# Side-chain replacements in a minibinder against a DUF3168 domain-containing protein

The target was a DUF3168 domain-containing protein from Azospirillum.

Target sequence: MTTPAGRPCPLIRLYRSLDAMLLHALLKQVEAGGLGTEGESLFLGRAPQETVAGSVFLPRGGSRRDYAQGLRRLSFQVRTHDPDYLAGEAKALAIADALTLRATPAGSCFVTLCLPQHEPLMPHDEAASAFTFIVNYRADWRVA

Starting minibinder: MDEIFEILRDLARRLKREGLPVYLYRDENGEPFLILPEEALRYMLRNFFGIESTDPGVYPVEIDGRRYKLVVSYTSAEFDEEYFIEID

Predicted starting complex, target first:
Amino acid sequence: MTTPAGRPCPLIRLYRSLDAMLLHALLKQVEAGGLGTEGESLFLGRAPQETVAGSVFLPRGGSRRDYAQGLRRLSFQVRTHDPDYLAGEAKALAIADALTLRATPAGSCFVTLCLPQHEPLMPHDEAASAFTFIVNYRADWRVA
Amino acid sequence: MDEIFEILRDLARRLKREGLPVYLYRDENGEPFLILPEEALRYMLRNFFGIESTDPGVYPVEIDGRRYKLVVSYTSAEFDEEYFIEID
């Protein structure tokens, strides 16, 4: 579908935050890869308490940069929870593969580069009824 | 998600009351957006938000006491008018 006469036409989107916009676009990449469903096993910010297995996308610390020409960087984390150790680890690795992106359009974002920063980490949590696998990422991106 | 859709729909309704063309649409991920000519964009940015520029970019805006990021981009993508969402 193209705009009339091939001339670029204004398009308006609205977001609570740009980090959330990018994280949602990345969540949809994971969903398209068959690694979960938004609202059921893929979540931004937090999962409902009843969630048994799933992955949560969190903006993470480190530096944010103001960007010339619209280029931006976000450090973020995906936490994958599963009562089955092997299934959880496999899911975290599969998500890391799905989020290894170069020059990729994703919704209203253009992801220049997104890379997992390490293999999944399992935090110490003696009280947890499920295993948690953490992968940190860095994404370079711009509004498309 | 309903919050953003309702805000965009309200902005579109306000523009239509001024006689300006505007179309509300959802992308393949269900995210809502507006398509409008630059004249309508300029009117909205100036009169609703006090913004004089229509350059592509991110504009902080306040709507009903809450802060949002209004993202302006320009697209050559084709949008089928049959699938535009009715605004009233």

All structures and changes in binding described here were predicted by computation, and none was measured.

## The binder's loops and pairing strands

The first step, D80K, reversed the charge of binder Asp80, a loop residue with no lasting contact with the target. Predicted affinity was essentially unchanged. Lys80 found no partner either, which probably explains the indifference, and the starting design remained the running best.

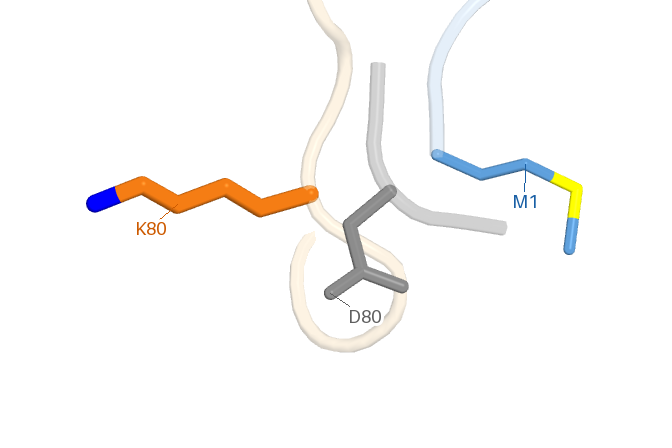
D80K and target Met1, with the old binder overlaid on the new pose, the old side chain in gray, the new one in orange and the target in blue. Only one of the repeated predictions is pictured each time, with dashes for its possible hydrogen bonds; a bond that most other predictions lack is treated as absent in the text.

The second step combined P32I and L36S. Binder Pro32, in a loop, grazed target Arg13, while Leu36, in the second strand, lay against target Pro10 and shared a backbone hydrogen bond with it. The variant was predicted to bind about equally well and was not kept. Ile32 made no stable contact, and Ser36 lost the packing but retained the backbone bond, which needs no particular side chain.

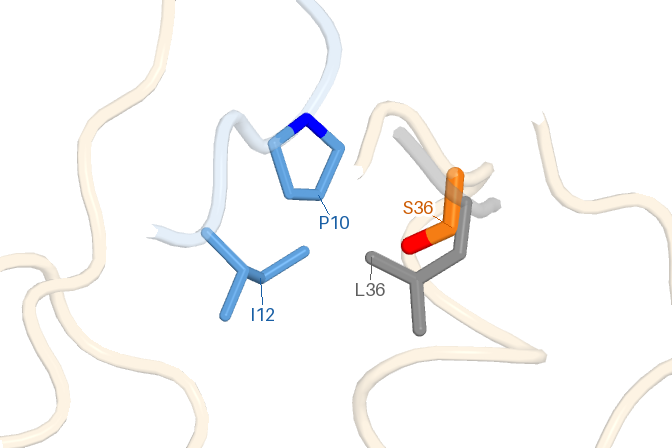
L36S beside target Pro10 and Ile12.

Next came E28R with S73E. The binder's loop residue Glu28 had no regular partner, and Ser73, in the fourth strand, was bonded through its backbone to target Leu11. Predicted affinity was higher, and this design became the running best. Glu73 kept the bond, packed against Leu11 and formed a salt bridge with target Arg13, which binder Asp27 ceased to bridge. Arg28 had no steady contact in this model, so Glu73 seemed the likelier contributor, although the replacements were not tested separately.

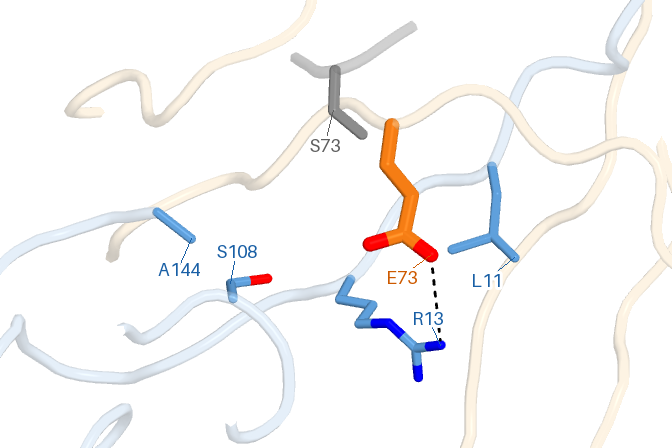
S73E with target Leu11, Arg13, Ser108 and Ala144.

N29S and E31Q altered one binder loop. In the running best, Asn29 contacted target Lys28 and Glu31, while the binder's own Glu31 bridged to target Arg13, hydrogen-bonded to Tyr15 and rested on His24. The result was a far better predicted binder, and both replacements were carried forward. Ser29 now lay against target Glu38, and Gln31 only brushed target His24, Glu38 and Leu44. Removing a negative charge may have let the loop settle near the acidic Glu38, but these sparse contacts do not explain so large a gain or assign it to either replacement.

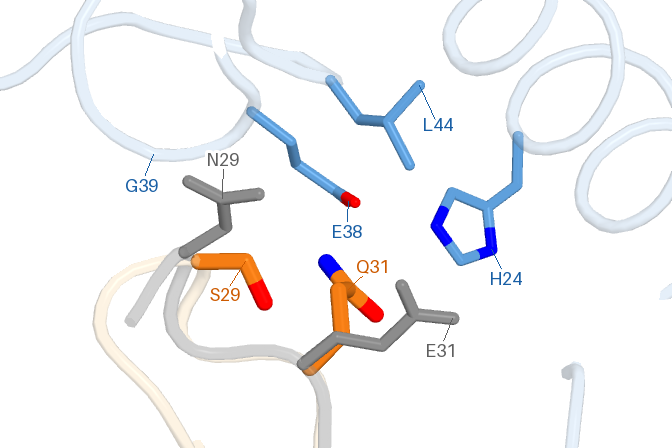
E31Q and N29S with target His24, Glu38, Gly39 and Leu44, the old binder overlaid on the new pose.

## Along the target from Pro10 to Leu18

K69Y replaced a lysine in the binder's fourth strand that paired with the backbone of target Tyr15 and lay across Ser17 and Leu18. The design was predicted to bind better and became the running best. Tyr69 had the same partners as the lysine. The gain belonged to this replacement alone, plausibly because an aromatic ring covers the nonpolar Leu18 better than a flexible, charged chain does.

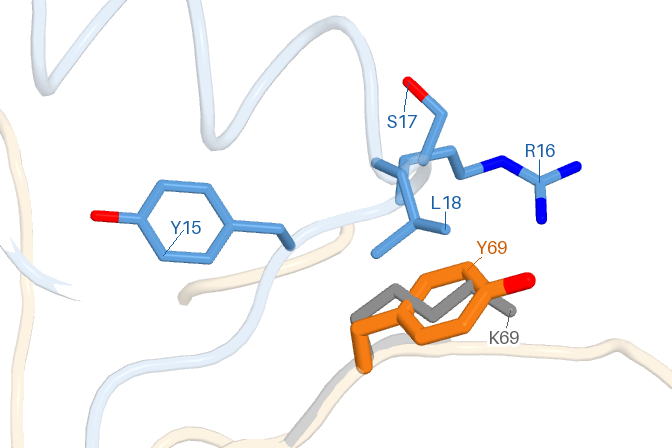
K69Y against target Tyr15, Arg16, Ser17 and Leu18.

In the binder's second helix, L41V shortened a leucine that touched target Pro10 and Ile12. Predicted affinity hardly moved, and the leucine stayed. Val41 reached only Ile12, and binder Leu36 also lost its packing against Pro10, suggesting that some coverage of this proline was dispensable.

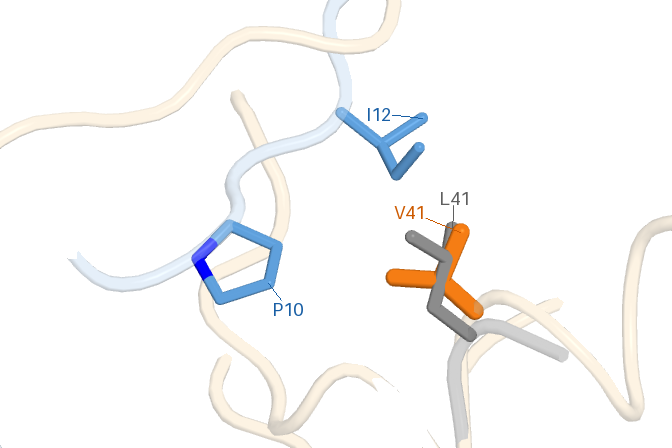
L41V near target Pro10 and Ile12.

The following step replaced two binder tyrosines, through Y23I and Y68T. Tyr23, in the first strand, had touched target Met1, and Tyr68, in the fourth, had rested on target Leu14 and Arg16. This was neither a better nor a poorer predicted binder, and it was set aside. Ile23 lost Met1, whereas Thr68 kept Leu14 and hydrogen-bonded to Arg16. Either both rings mattered little or the new bond offset their loss.

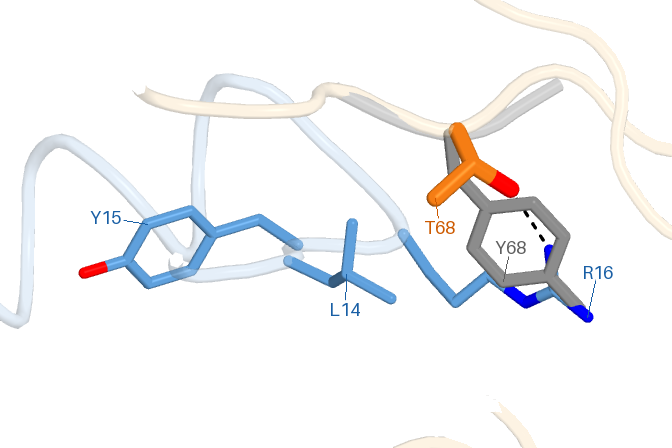
Y68T with target Leu14, Tyr15 and Arg16.

V71I was paired with S76E. Binder Val71, in the fourth strand, bonded to the backbone of target Arg13 and touched Tyr15, while the loop residue Ser76 skimmed target Arg7 and Pro8. Predicted affinity was lower, and the pair was dropped. Ile71 kept its bond and packed against target Arg13, Tyr15 and Met21, and Glu76 lay on Pro8. Added contact therefore brought no benefit. Crowding beside the paired strands or a poorly placed charge could have been responsible, but the contacts did not settle the cause.

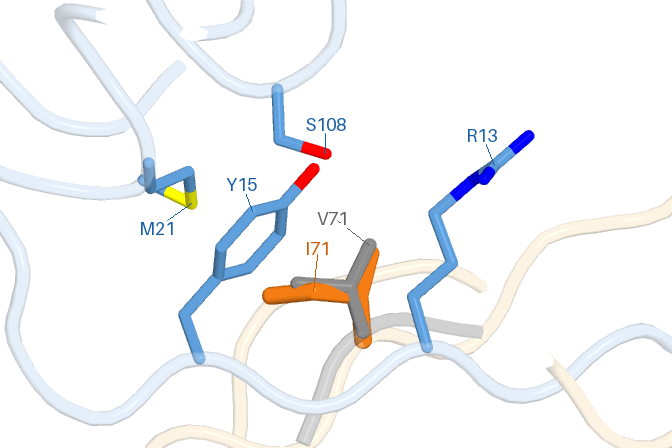
V71I among target Arg13, Tyr15, Met21 and Ser108.

## Around the target's charged side chains

F33K put a positive charge in the binder's second strand, where Phe33 had covered target Leu11 and Arg13. The variant was predicted to bind much as before and was not adopted. Lys33 still touched Leu11, presumably through its aliphatic stem, and its closeness to the like-charged Arg13 carried no evident cost.

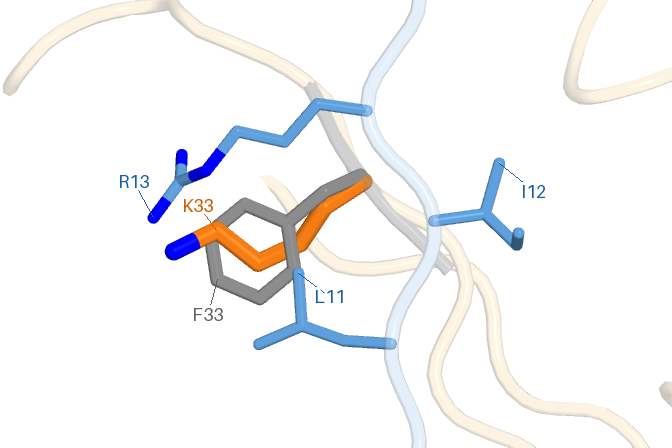
F33K beside target Leu11, Ile12 and Arg13.

Y68R and E81P changed binder Tyr68, which lay on target Leu14 and Arg16, and Glu81, a loop residue without a consistent partner. Predicted affinity stayed level, leaving the running best in place. Arg68 kept the Leu14 contact while sitting near the positive Arg16, and Pro81 remained unengaged. Tyrosine, threonine and arginine had all reached Leu14, perhaps the main requirement at position 68.

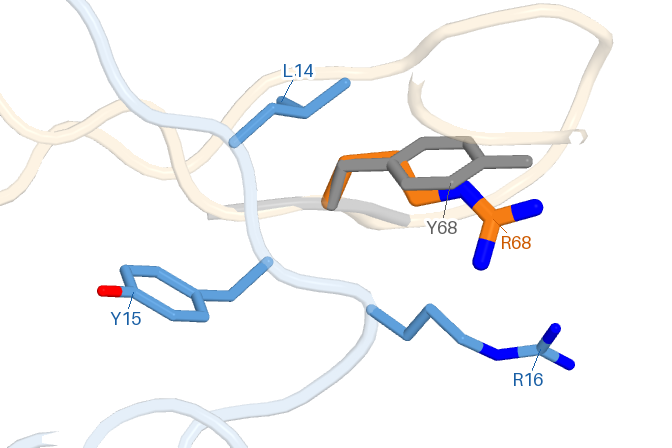
Y68R with target Leu14, Tyr15 and Arg16.

Binder Phe33, with its contacts to target Leu11 and Arg13, was replaced again in F33E, together with F84I at a loop position that lightly touched target Met1. The outcome was a comparable predicted binder, which was not retained. Glu33 touched both partners and formed a salt bridge with Arg13, while Ile84 had no lasting contact. Since neither charge at position 33 had shifted the prediction, proximity to Arg13 was apparently not enough to make charge matter.

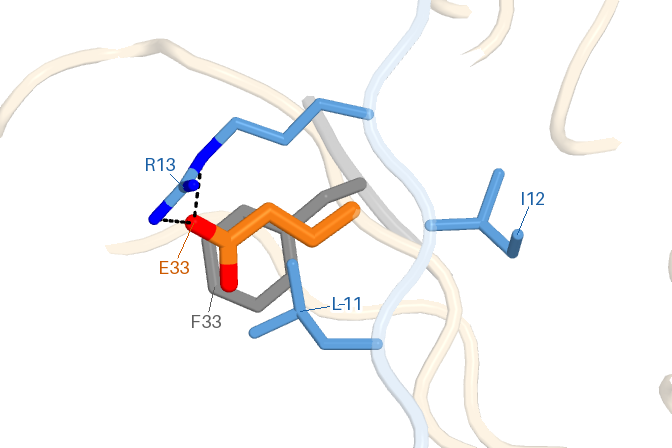
F33E beside target Leu11, Ile12 and Arg13.

R28H and L36V followed. In the running best, binder Arg28 had come to form a salt bridge with target Glu40, and Leu36 still held target Pro10. Predicted affinity showed no clear change, and neither replacement was kept. His28 only skirted the target from Thr37 to Glu40, while Val36 preserved both the backbone bond and the packing. The lost bridge was probably worth little, as is common for ion pairs between loops.

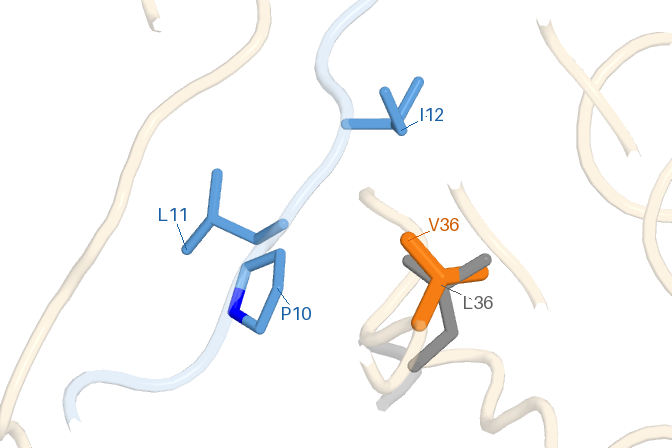
L36V with target Pro10, Leu11 and Ile12.

## The binder's fourth strand and the interface margins

E73F and S76N replaced binder Glu73, the salt-bridge partner of target Arg13, and Ser76, which lay just within reach of target Arg7 and Pro8. The design was predicted to bind far worse and was discarded. Phe73 kept the backbone bond to target Leu11 and packed against Leu11 and Arg13, and Asn76 touched Pro8. A ring cannot balance the arginine's charge, making the lost bridge the likely cause, although Asn76 may have contributed.

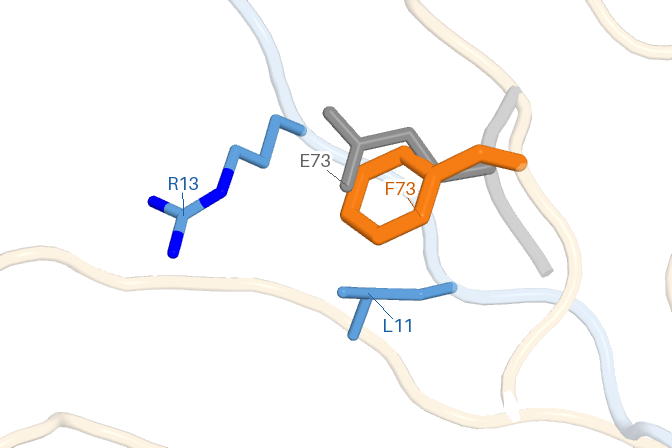
E73F against target Leu11 and Arg13.

In Y23V with S29H, the outgoing binder residues were Tyr23, on target Met1, and Ser29, on target Glu38. This pair gave a poorer predicted binder and was not carried forward. Val23 lost Met1, while His29 touched Glu38 and hydrogen-bonded to its backbone. Losing Tyr23 had been tolerated in an earlier pair, which hints that histidine suited the loop less well than serine despite its added bond. Neither replacement was isolated, however.

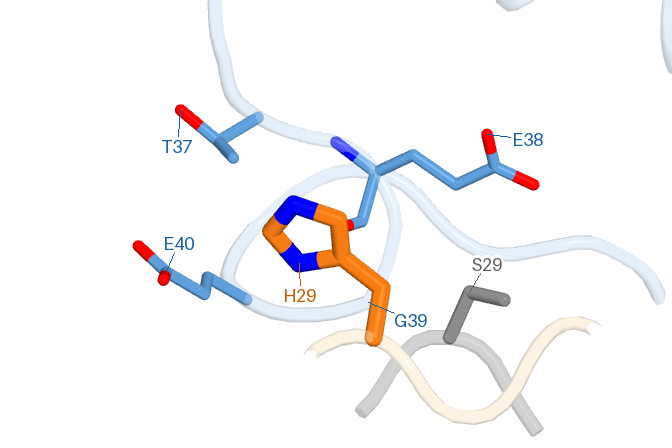
S29H with target Thr37, Glu38, Gly39 and Glu40.

Y69F removed the hydroxyl from binder Tyr69, which paired with the backbone of target Tyr15 and covered Ser17 and Leu18. Predicted affinity was about the same, so the tyrosine remained. Phe69 reproduced every contact, supporting the inference that the advantage over lysine came from the ring.

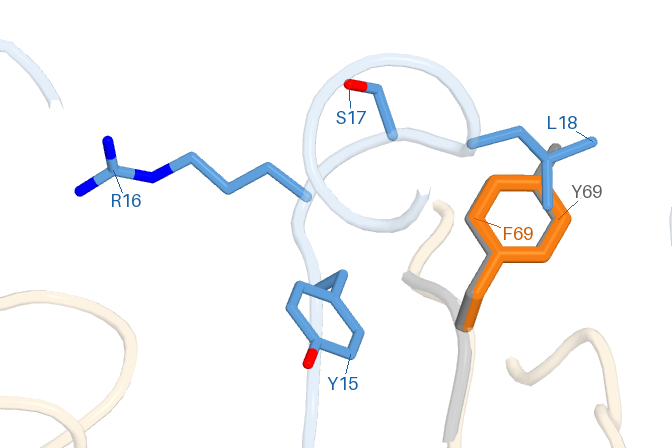
Y69F against target Tyr15, Arg16, Ser17 and Leu18.

E73K reversed the charge of binder Glu73, which touched target Leu11 and bridged to Arg13, and F79H changed a loop residue in marginal contact with Leu11. Predicted affinity was lower, and the running best stood. Lys73 kept the backbone bond but lost the packing and placed a positive charge near Arg13, while His79 stayed marginal. This again implicated the bridge from position 73. Binder Asp27 resumed its own bridge to Arg13, possibly softening the loss.

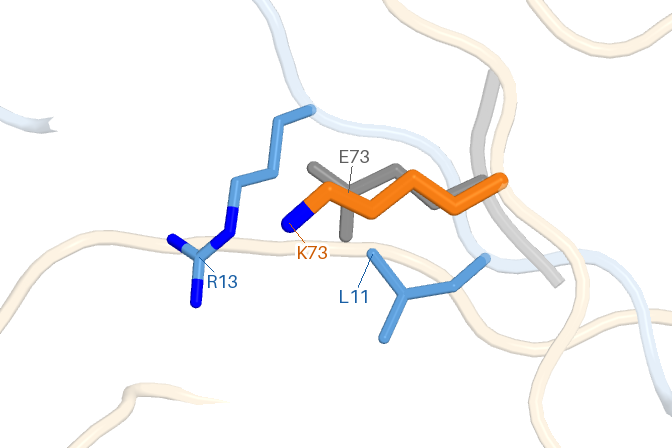
E73K with target Leu11 and Arg13.

I63F enlarged a residue in the binder's third strand that had rested on target Leu14. The variant was predicted to bind similarly and was not kept. Phe63 made no persistent contact with the target, but binder Ile4, Ile7, Leu8 and Tyr68 probably covered Leu14 adequately without it.

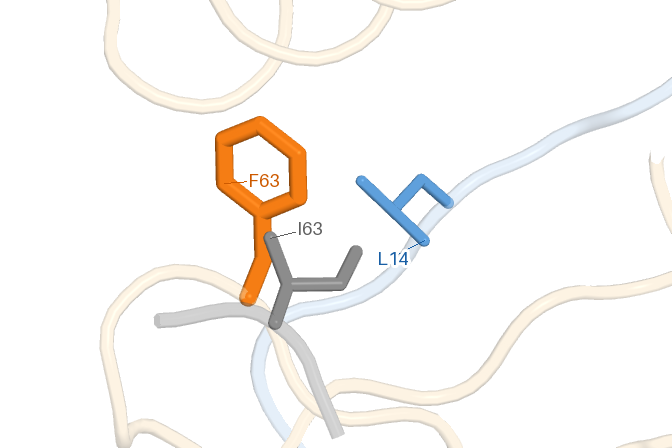
I63F near target Leu14.

## The interface as a whole

The best design overall carried E28R, N29S, E31Q, K69Y and S73E. It was a far better predicted binder than the starting design, and its interface was modelled with confidence.

Final minibinder: MDEIFEILRDLARRLKREGLPVYLYRDRSGQPFLILPEEALRYMLRNFFGIESTDPGVYPVEIDGRRYYLVVEYTSAEFDEEYFIEID

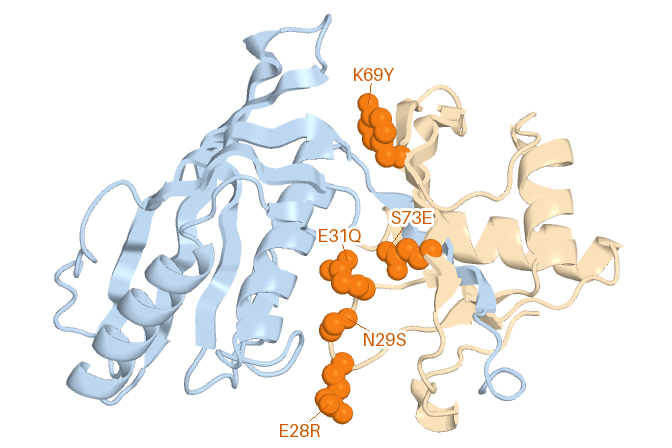
The final complex, with the target in pale blue, the binder in pale orange and the side chains that differ from the start as orange spheres.

The predictions favored a binder that paired its backbone with the target from Cys9 to Tyr15, using positions 69, 71, 73 and 75 on one side and 34 and 36 on the other. Nonpolar binder residues surrounded this segment, with Ile4, Ile7 and Leu8 on target Leu14, and Leu41, Met44, Leu70 and Val72 on target Ile12, although most of these were never varied.

On that framework, the clearest preferences were for an aromatic ring at binder position 69, over target Ser17 and Leu18, and a glutamate at 73, facing target Arg13. The small, polar Ser29 and neutral Gln31 were favored as a pair near target Glu38. Binder positions 33, 36, 41, 63 and 68 tolerated the alternatives tried, and Arg28 appeared replaceable.

The predictions argued against an aromatic or positive side chain at 73 and, less certainly, against enlarging Ser29 or Val71 or replacing Ser76, all of which were tested only in pairs. Additional contacts alone were an unreliable guide to higher predicted affinity.